Engineer: The target is Regulator of G-protein signaling 8: MAALLMPRRNKGMRTRLGCLSHKSDSCSDFTAILPDKPNRALKRLSTEEATRWADSFDVLLSHKYGVAAFRAFLKTEFSEENLEFWLACEEFKKTRSTAKLVSKAHRIFEEFVDVQAPREVNIDFQTREATRKNLQEPSLTCFDQAQGKVHSLMEKDSYPRFLRSKMYLDLLSQSQRRLS

The starting minibinder, our first template, is: QSFEESFQEGVELVEQADEAFERSPAEGLRMFQIALEQIIAFKQQGLLPAADYRQLKRALFEVKKEHLQ

Co-folded model of the target and the binder:
Amino acid sequence: MAALLMPRRNKGMRTRLGCLSHKSDSCSDFTAILPDKPNRALKRLSTEEATRWADSFDVLLSHKYGVAAFRAFLKTEFSEENLEFWLACEEFKKTRSTAKLVSKAHRIFEEFVDVQAPREVNIDFQTREATRKNLQEPSLTCFDQAQGKVHSLMEKDSYPRFLRSKMYLDLLSQSQRRLS
Amino acid sequence: QSFEESFQEGVELVEQADEAFERSPAEGLRMFQIALEQIIAFKQQGLLPAADYRQLKRALFEVKKEHLQ
Repeated sequence: MAALLMPRRNKGMRTRLGCLSHKSDSCSDFTAILPDKPNRALKRLSTEEATRWADSFDVLLSHKYGVAAFRAFLKTEFSEENLEFWLACEEFKKTRSTAKLVSKAHRIFEEFVDVQAPREVNIDFQTREATRKNLQEPSLTCFDQAQGKVHSLMEKDSYPRFLRSKMYLDLLSQSQRRLS
Repeated sequence: QSFEESFQEGVELVEQADEAFERSPAEGLRMFQIALEQIIAFKQQGLLPAADYRQLKRALFEVKKEHLQ
């Protein structure tokens, strides 16, 4: 009975840190977050929609199911921070209130851009400092340079791997079966 | 100093932060900041590959989260 519950991701901190010091593949508690639930919306995905994700990275990012699949893929590679930052910037640009714009800008910077950020994105020092200076008077464009850098990084690096991944190929196969 | 030595020093700093949080939140937060600054310095000095840097940072922030909830 207890064996059916399996060891949980709630292992004691001491045990989890011990796994880290050995660089074991079994230390997934610190390095990967598995998708919590199957995405049931993907069961209704058409082959045409999934095929179009390969037309360009922007087509993939424009589709909610494409973003969901790509997020799941990036989690397996420990690199979902770049996508989450990109998405946060897209939502930030919809801000209508000046007061909310300032607070949202600082929250995004502290979460993703600062070198001390918990979910630091992959950008160079010059881009980070330019973004920091923009935060002195935030605007809807204050993250545009950083957002462009992470978009380009994902487009050149993670996106081609996603298109070759078992995850994407399985989605194509599942959607074809439904159409057949 | 090798990449492996820098990573193990980073793990030790994370462990020290965890132990400091056991003693008190104030000691934990101080050690957390020391550990974070050192892990960043390893990355900036080219002593720590990007994947190891991400692992150490995630672990350090998880320690803080687990103790301050």

Analyst: Every structure and binding effect here is computed, and none is measured.

Engineer: Suppose the binder carried Q8Y+L36N. Would it bind more poorly?

Analyst: Yes, much more poorly, by prediction. In the template, Q8 on helix 1 grazes target S21, and L36 on helix 2 rests against target Q116. The mutant has no reliable placement. Polar asparagine may undo the leucine's packing, or tyrosine may be too bulky.

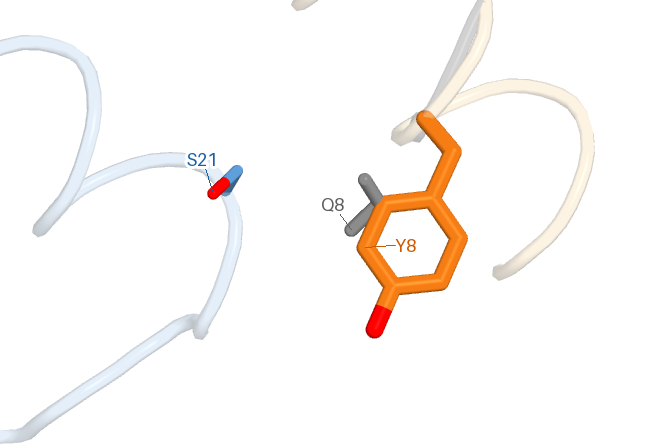
Q8Y near target S21, overlaid on the template pose, with old side chains gray, new ones orange and target residues blue. Here and below, any dashes link polar atoms that lie close in one sampled model; only those that persist from model to model count as bonds in the text.

Engineer: Gain, loss or no change from Q33E+I40Y+Q55M?

Analyst: A large predicted loss, with no dependable pose. Binder Q33 and Q55 only brush target Q116 and L20 respectively, whereas I40 on helix 2 nestles against target V115 and Q116. An aromatic ring might crowd that spot, though any of these mutations could be responsible.

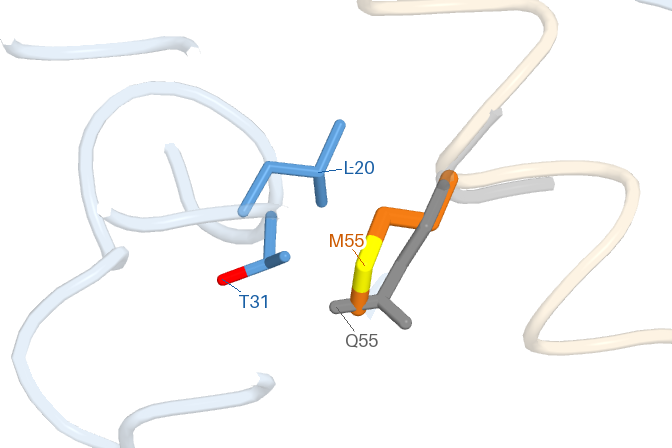
Q55M overlaid on the template pose, with target L20 and T31.

Engineer: True or false: relative to the template, E15R+Q16L would favor binding.

Analyst: False; it is predicted to disfavor binding. On helix 1, E15 lies against target L17, while arginine merely skims L17, G18 and S21. Position 16 makes no lasting contact either way. Binder Q8 gains a hydrogen bond to target S21, but binder R58 loses one to the target's F78 backbone.

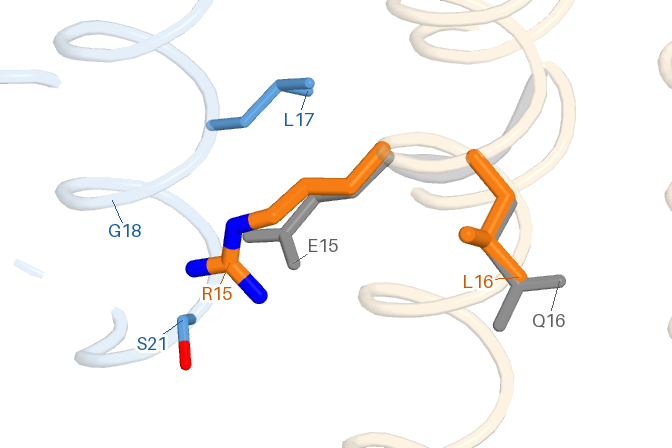
E15R+Q16L, with target L17, G18 and S21.

Engineer: Would Q55L+F61R+V63I make a poorer binder?

Analyst: Yes, far poorer in the model, which cannot place it confidently. Along helix 3, Q55 grazes target L20, F61 covers target A117 and P118, and V63 meets target M13. Putting a charge on the nonpolar alanine and proline patch is a plausible cause, but it isn't isolated.

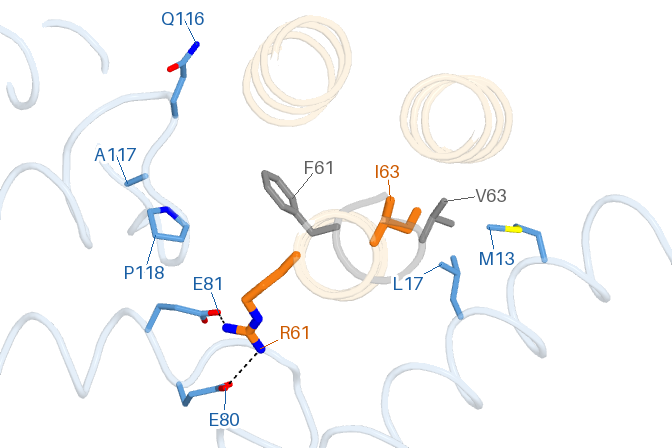
F61R+V63I, with target M13, L17, E80, E81, Q116, A117 and P118.

Engineer: Gain, loss or no change from I40E+E62Q?

Analyst: A heavy computed loss, leaving the pose uncertain. Glutamate at 40 would bring charge up against target V115. Binder E62 touches target F30 and forms a salt bridge with target R16, which neutral glutamine cannot keep.

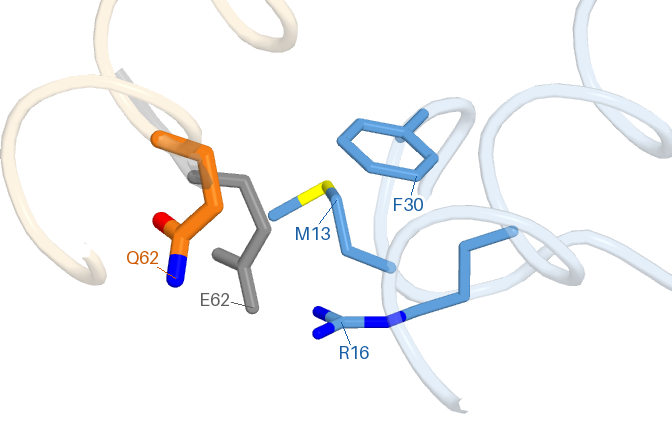
E62Q, with target M13, R16 and F30.

Engineer: True or false: V14W+E62D would favor binding.

Analyst: False; predicted binding is about the same. The binder shifts, and position 14 on helix 1 trades target L17 for P7 and M13. The shorter aspartate loses target R16, while binder F7 and E15 lose their packing and R58 its backbone hydrogen bond. Tryptophan's broad surface may compensate.

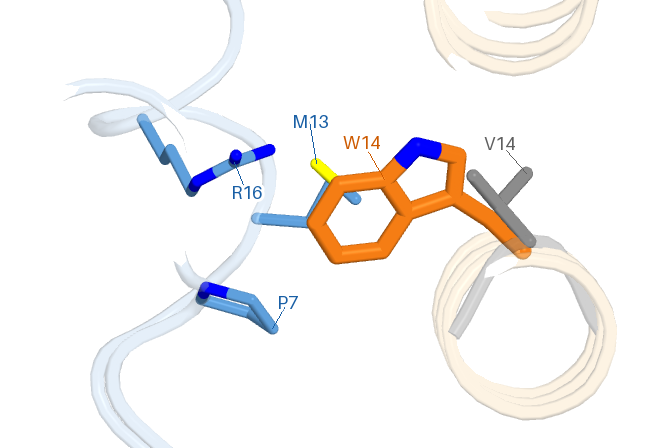
V14W, with the old binder overlaid on the new pose, beside target P7, M13 and R16.

Engineer: Suppose E37K+K57R+F61W were present. Would binding suffer?

Analyst: Yes, severely, the prediction says, and no credible pose emerges. Binder E37 just reaches target Q116. K57 on helix 3 hydrogen-bonds to the target backbone at V115 and A117 and pairs with E120, while F61 sits on A117 and P118. Arginine and tryptophan preserve the general chemistry, so this loop may be particular about size and shape.

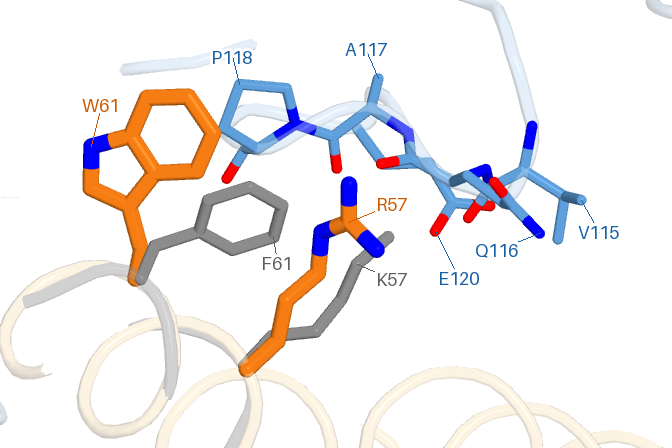
K57R+F61W overlaid on the template pose, with target V115, Q116, A117, P118 and E120.

Engineer: Gain, loss or no change from I40R+V63M+E66D?

Analyst: A large predicted loss, without a trustworthy pose. Arginine replaces the isoleucine against target V115 and Q116, methionine lengthens the side chain facing target M13, and aspartate shortens an acid paired with target R16. Their effects can't be separated.

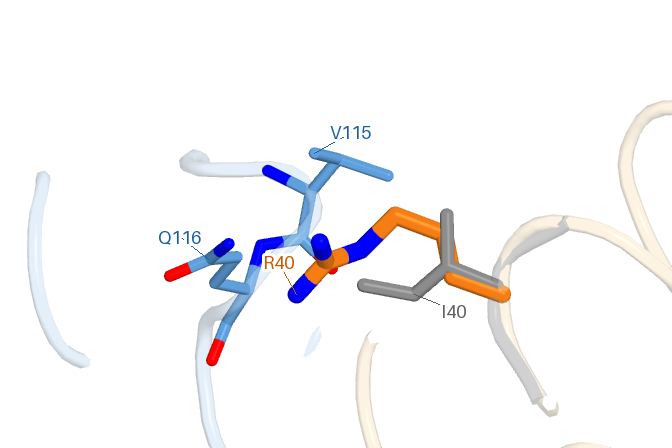
I40R overlaid on the template pose, with target V115 and Q116.

Engineer: True or false: F3M+V11L+E15R would favor binding.

Analyst: False; the model strongly disfavors it. On helix 1, leucine at 11 settles onto target L17, L20 and S21, which valine hardly reaches. R15 keeps target L17, and position 3 stays off the interface. Binder Q8 gains its bond to target S21 and R58 loses its bond to target F78. These contacts don't explain so large a drop.

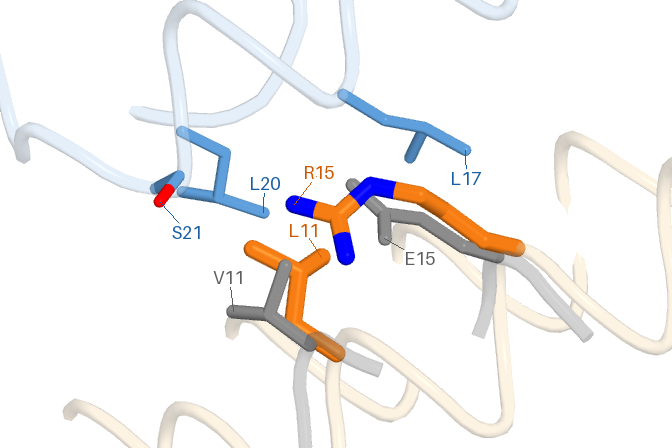
V11L+E15R, with target L17, L20 and S21.

Engineer: Would I40Q+F61I make a poorer binder?

Analyst: Yes, a much poorer one by prediction, with no settled placement. Both residues face the target loop from V115 to P118. Glutamine makes position 40 polar, and isoleucine lacks the flat ring of F61, so either could weaken the packing there.

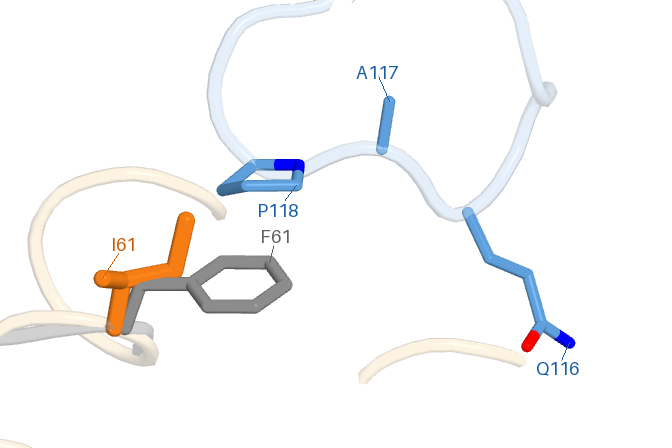
F61I overlaid on the template pose, with target Q116, A117 and P118.

Engineer: Gain, loss or no change from V11L+A50Y+A51P?

Analyst: A large predicted gain, and this mutant becomes the template. L11 again reaches target L17, L20 and S21. On helix 3, Y50 meets target N122, where alanine made no lasting contact. P51 has no stable partner, though proline can suit a helix's start. Binder R54 now leans on target F78, while R58 loses its backbone bond there. Added packing probably helps, but V11L also appeared in a losing mutant, and no mutation earns sole credit.

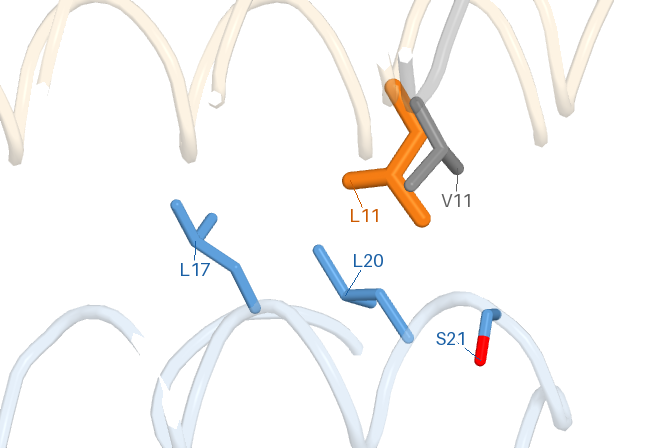
V11L, with target L17, L20 and S21.

Engineer: True or false: relative to this template, E15R+F42Y+K43Y would favor binding.

Analyst: False; binding is expected to weaken. R15 only skims target L17 and S21, loosening the contact glutamate had with L17, and binder R54 stops leaning on target F78. Positions 42 and 43 on helix 2 make no persistent target contact before or after.

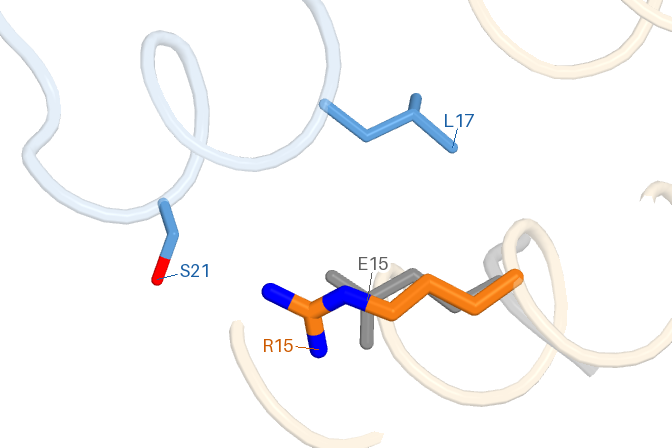
E15R, with target L17 and S21.

Engineer: Suppose V14I+R58K+E62M were present. Would binding suffer?

Analyst: No, it is predicted to be about as good, so the template stays. I14 keeps target L17. K58 retains the salt bridges to target E80 and E81 but gives up packing on F78. M62 loses target R16 and F30 and just grazes R8. Positive charge seems enough at 58, and the salt bridge from 62 looks dispensable.

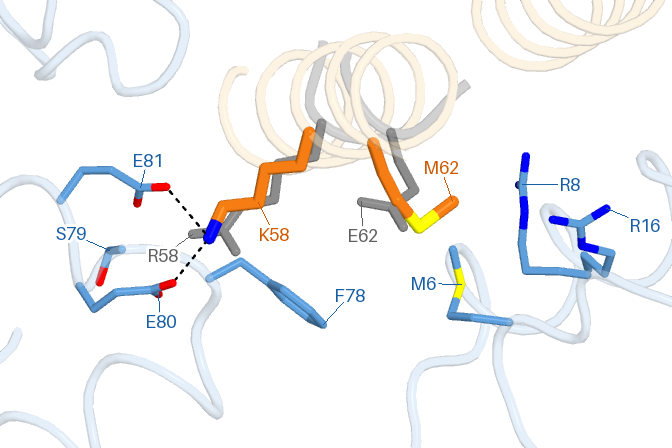
R58K+E62M, with target M6, R8, R16, F78, S79, E80 and E81.

Engineer: Gain, loss or no change from F42Y+K43Y alone?

Analyst: A large computed loss. Y42 remains off the target, Y43 brushes target N122, and the binder shifts, with its D18 gaining a salt bridge to target R9. The contacts don't account for the loss. The pair fares less badly alongside E15R, so that arginine isn't harmful in every setting.

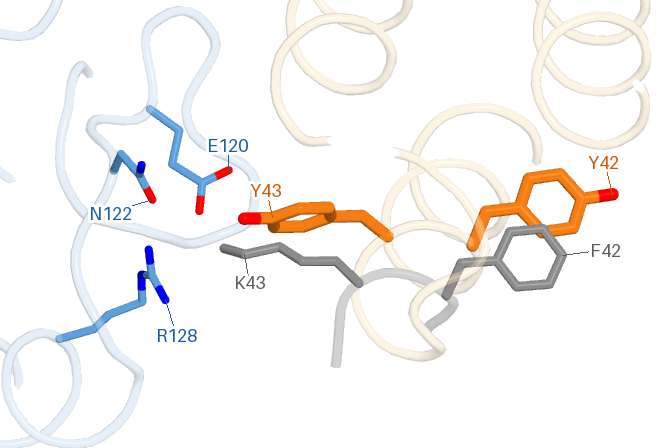
F42Y+K43Y, with target E120, N122 and R128.

Engineer: True or false: R54V+Q55M would favor binding.

Analyst: True, by prediction, and this becomes the template. On helix 3, valine gives up arginine's hydrogen bonds to the target backbone at E77 and F78 but stays against F78. Methionine keeps glutamine's contact with F78 and adds target K23. Binder Y50 also gains target S79 and V121. Nonpolar side chains seem to suit the F78 ring, which suggests the earlier loss with Q55M owed more to its companions or setting.

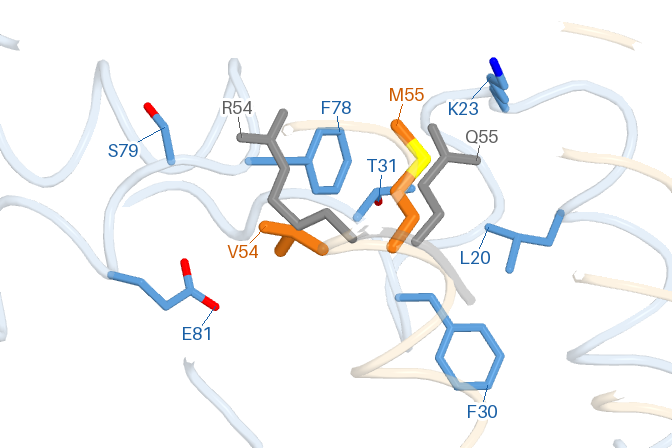
R54V+Q55M, with target L20, K23, F30, T31, F78, S79 and E81.

Engineer: Would P51L+D52N+K57Y make a poorer binder?

Analyst: Yes, far poorer in the prediction, with no reliable pose. Binder P51 only grazes target E77 and F78. Asparagine removes the charge pairing D52 with target K23, and tyrosine cannot reproduce K57's grip on target V115, A117 and E120. Either change could matter.

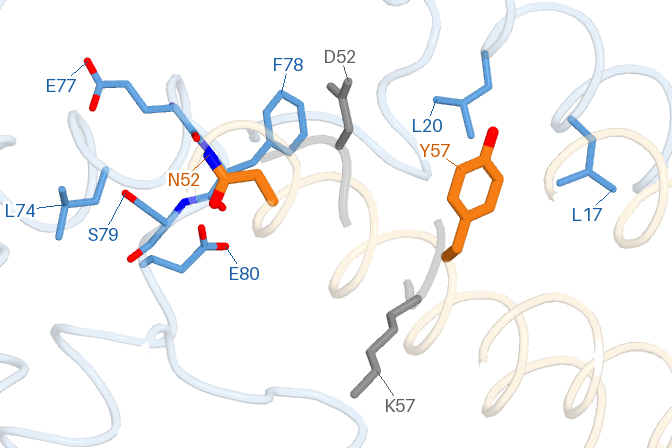
D52N+K57Y overlaid on the template pose, with target L17, L20, L74, E77, F78, S79 and E80.

Engineer: Which design is best overall?

Analyst: The one carrying V11L+A50Y+A51P+R54V+Q55M, predicted to bind far better than the start, with a confidently modelled interface: QSFEESFQEGLELVEQADEAFERSPAEGLRMFQIALEQIIAFKQQGLLPYPDYVMLKRALFEVKKEHLQ

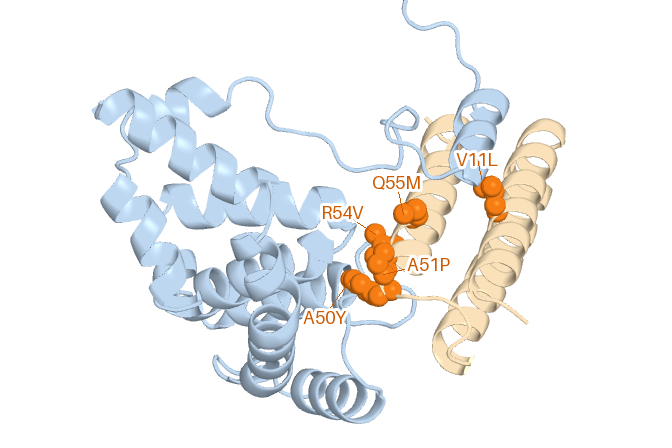
The final complex, with the target pale blue, the binder pale orange and the mutated side chains as orange spheres.

Engineer: What does this target want from a binder?

Analyst: The predictions favor nonpolar packing surrounded by matched charges. Binder F7, L11 and V14 cover the target helix from L17 to S21, V54 and M55 meet target F78, and Y50 lies across target S79, V121 and N122. The target loop from V115 to E120 appears to want L36, I40, F61 and the lysine at 57, with Y53 hydrogen-bonding to E120.

They also favor a positive residue at 58 for target E80 and E81, and acids at 52 and 66 for target K23 and R16. Positions 14 and 62 seem more forgiving. Avoid the tyrosine pair at 42 and 43, and be wary of replacing 36, 40, 57 or 61: every mutant that does loses its predicted pose, though always with other mutations present.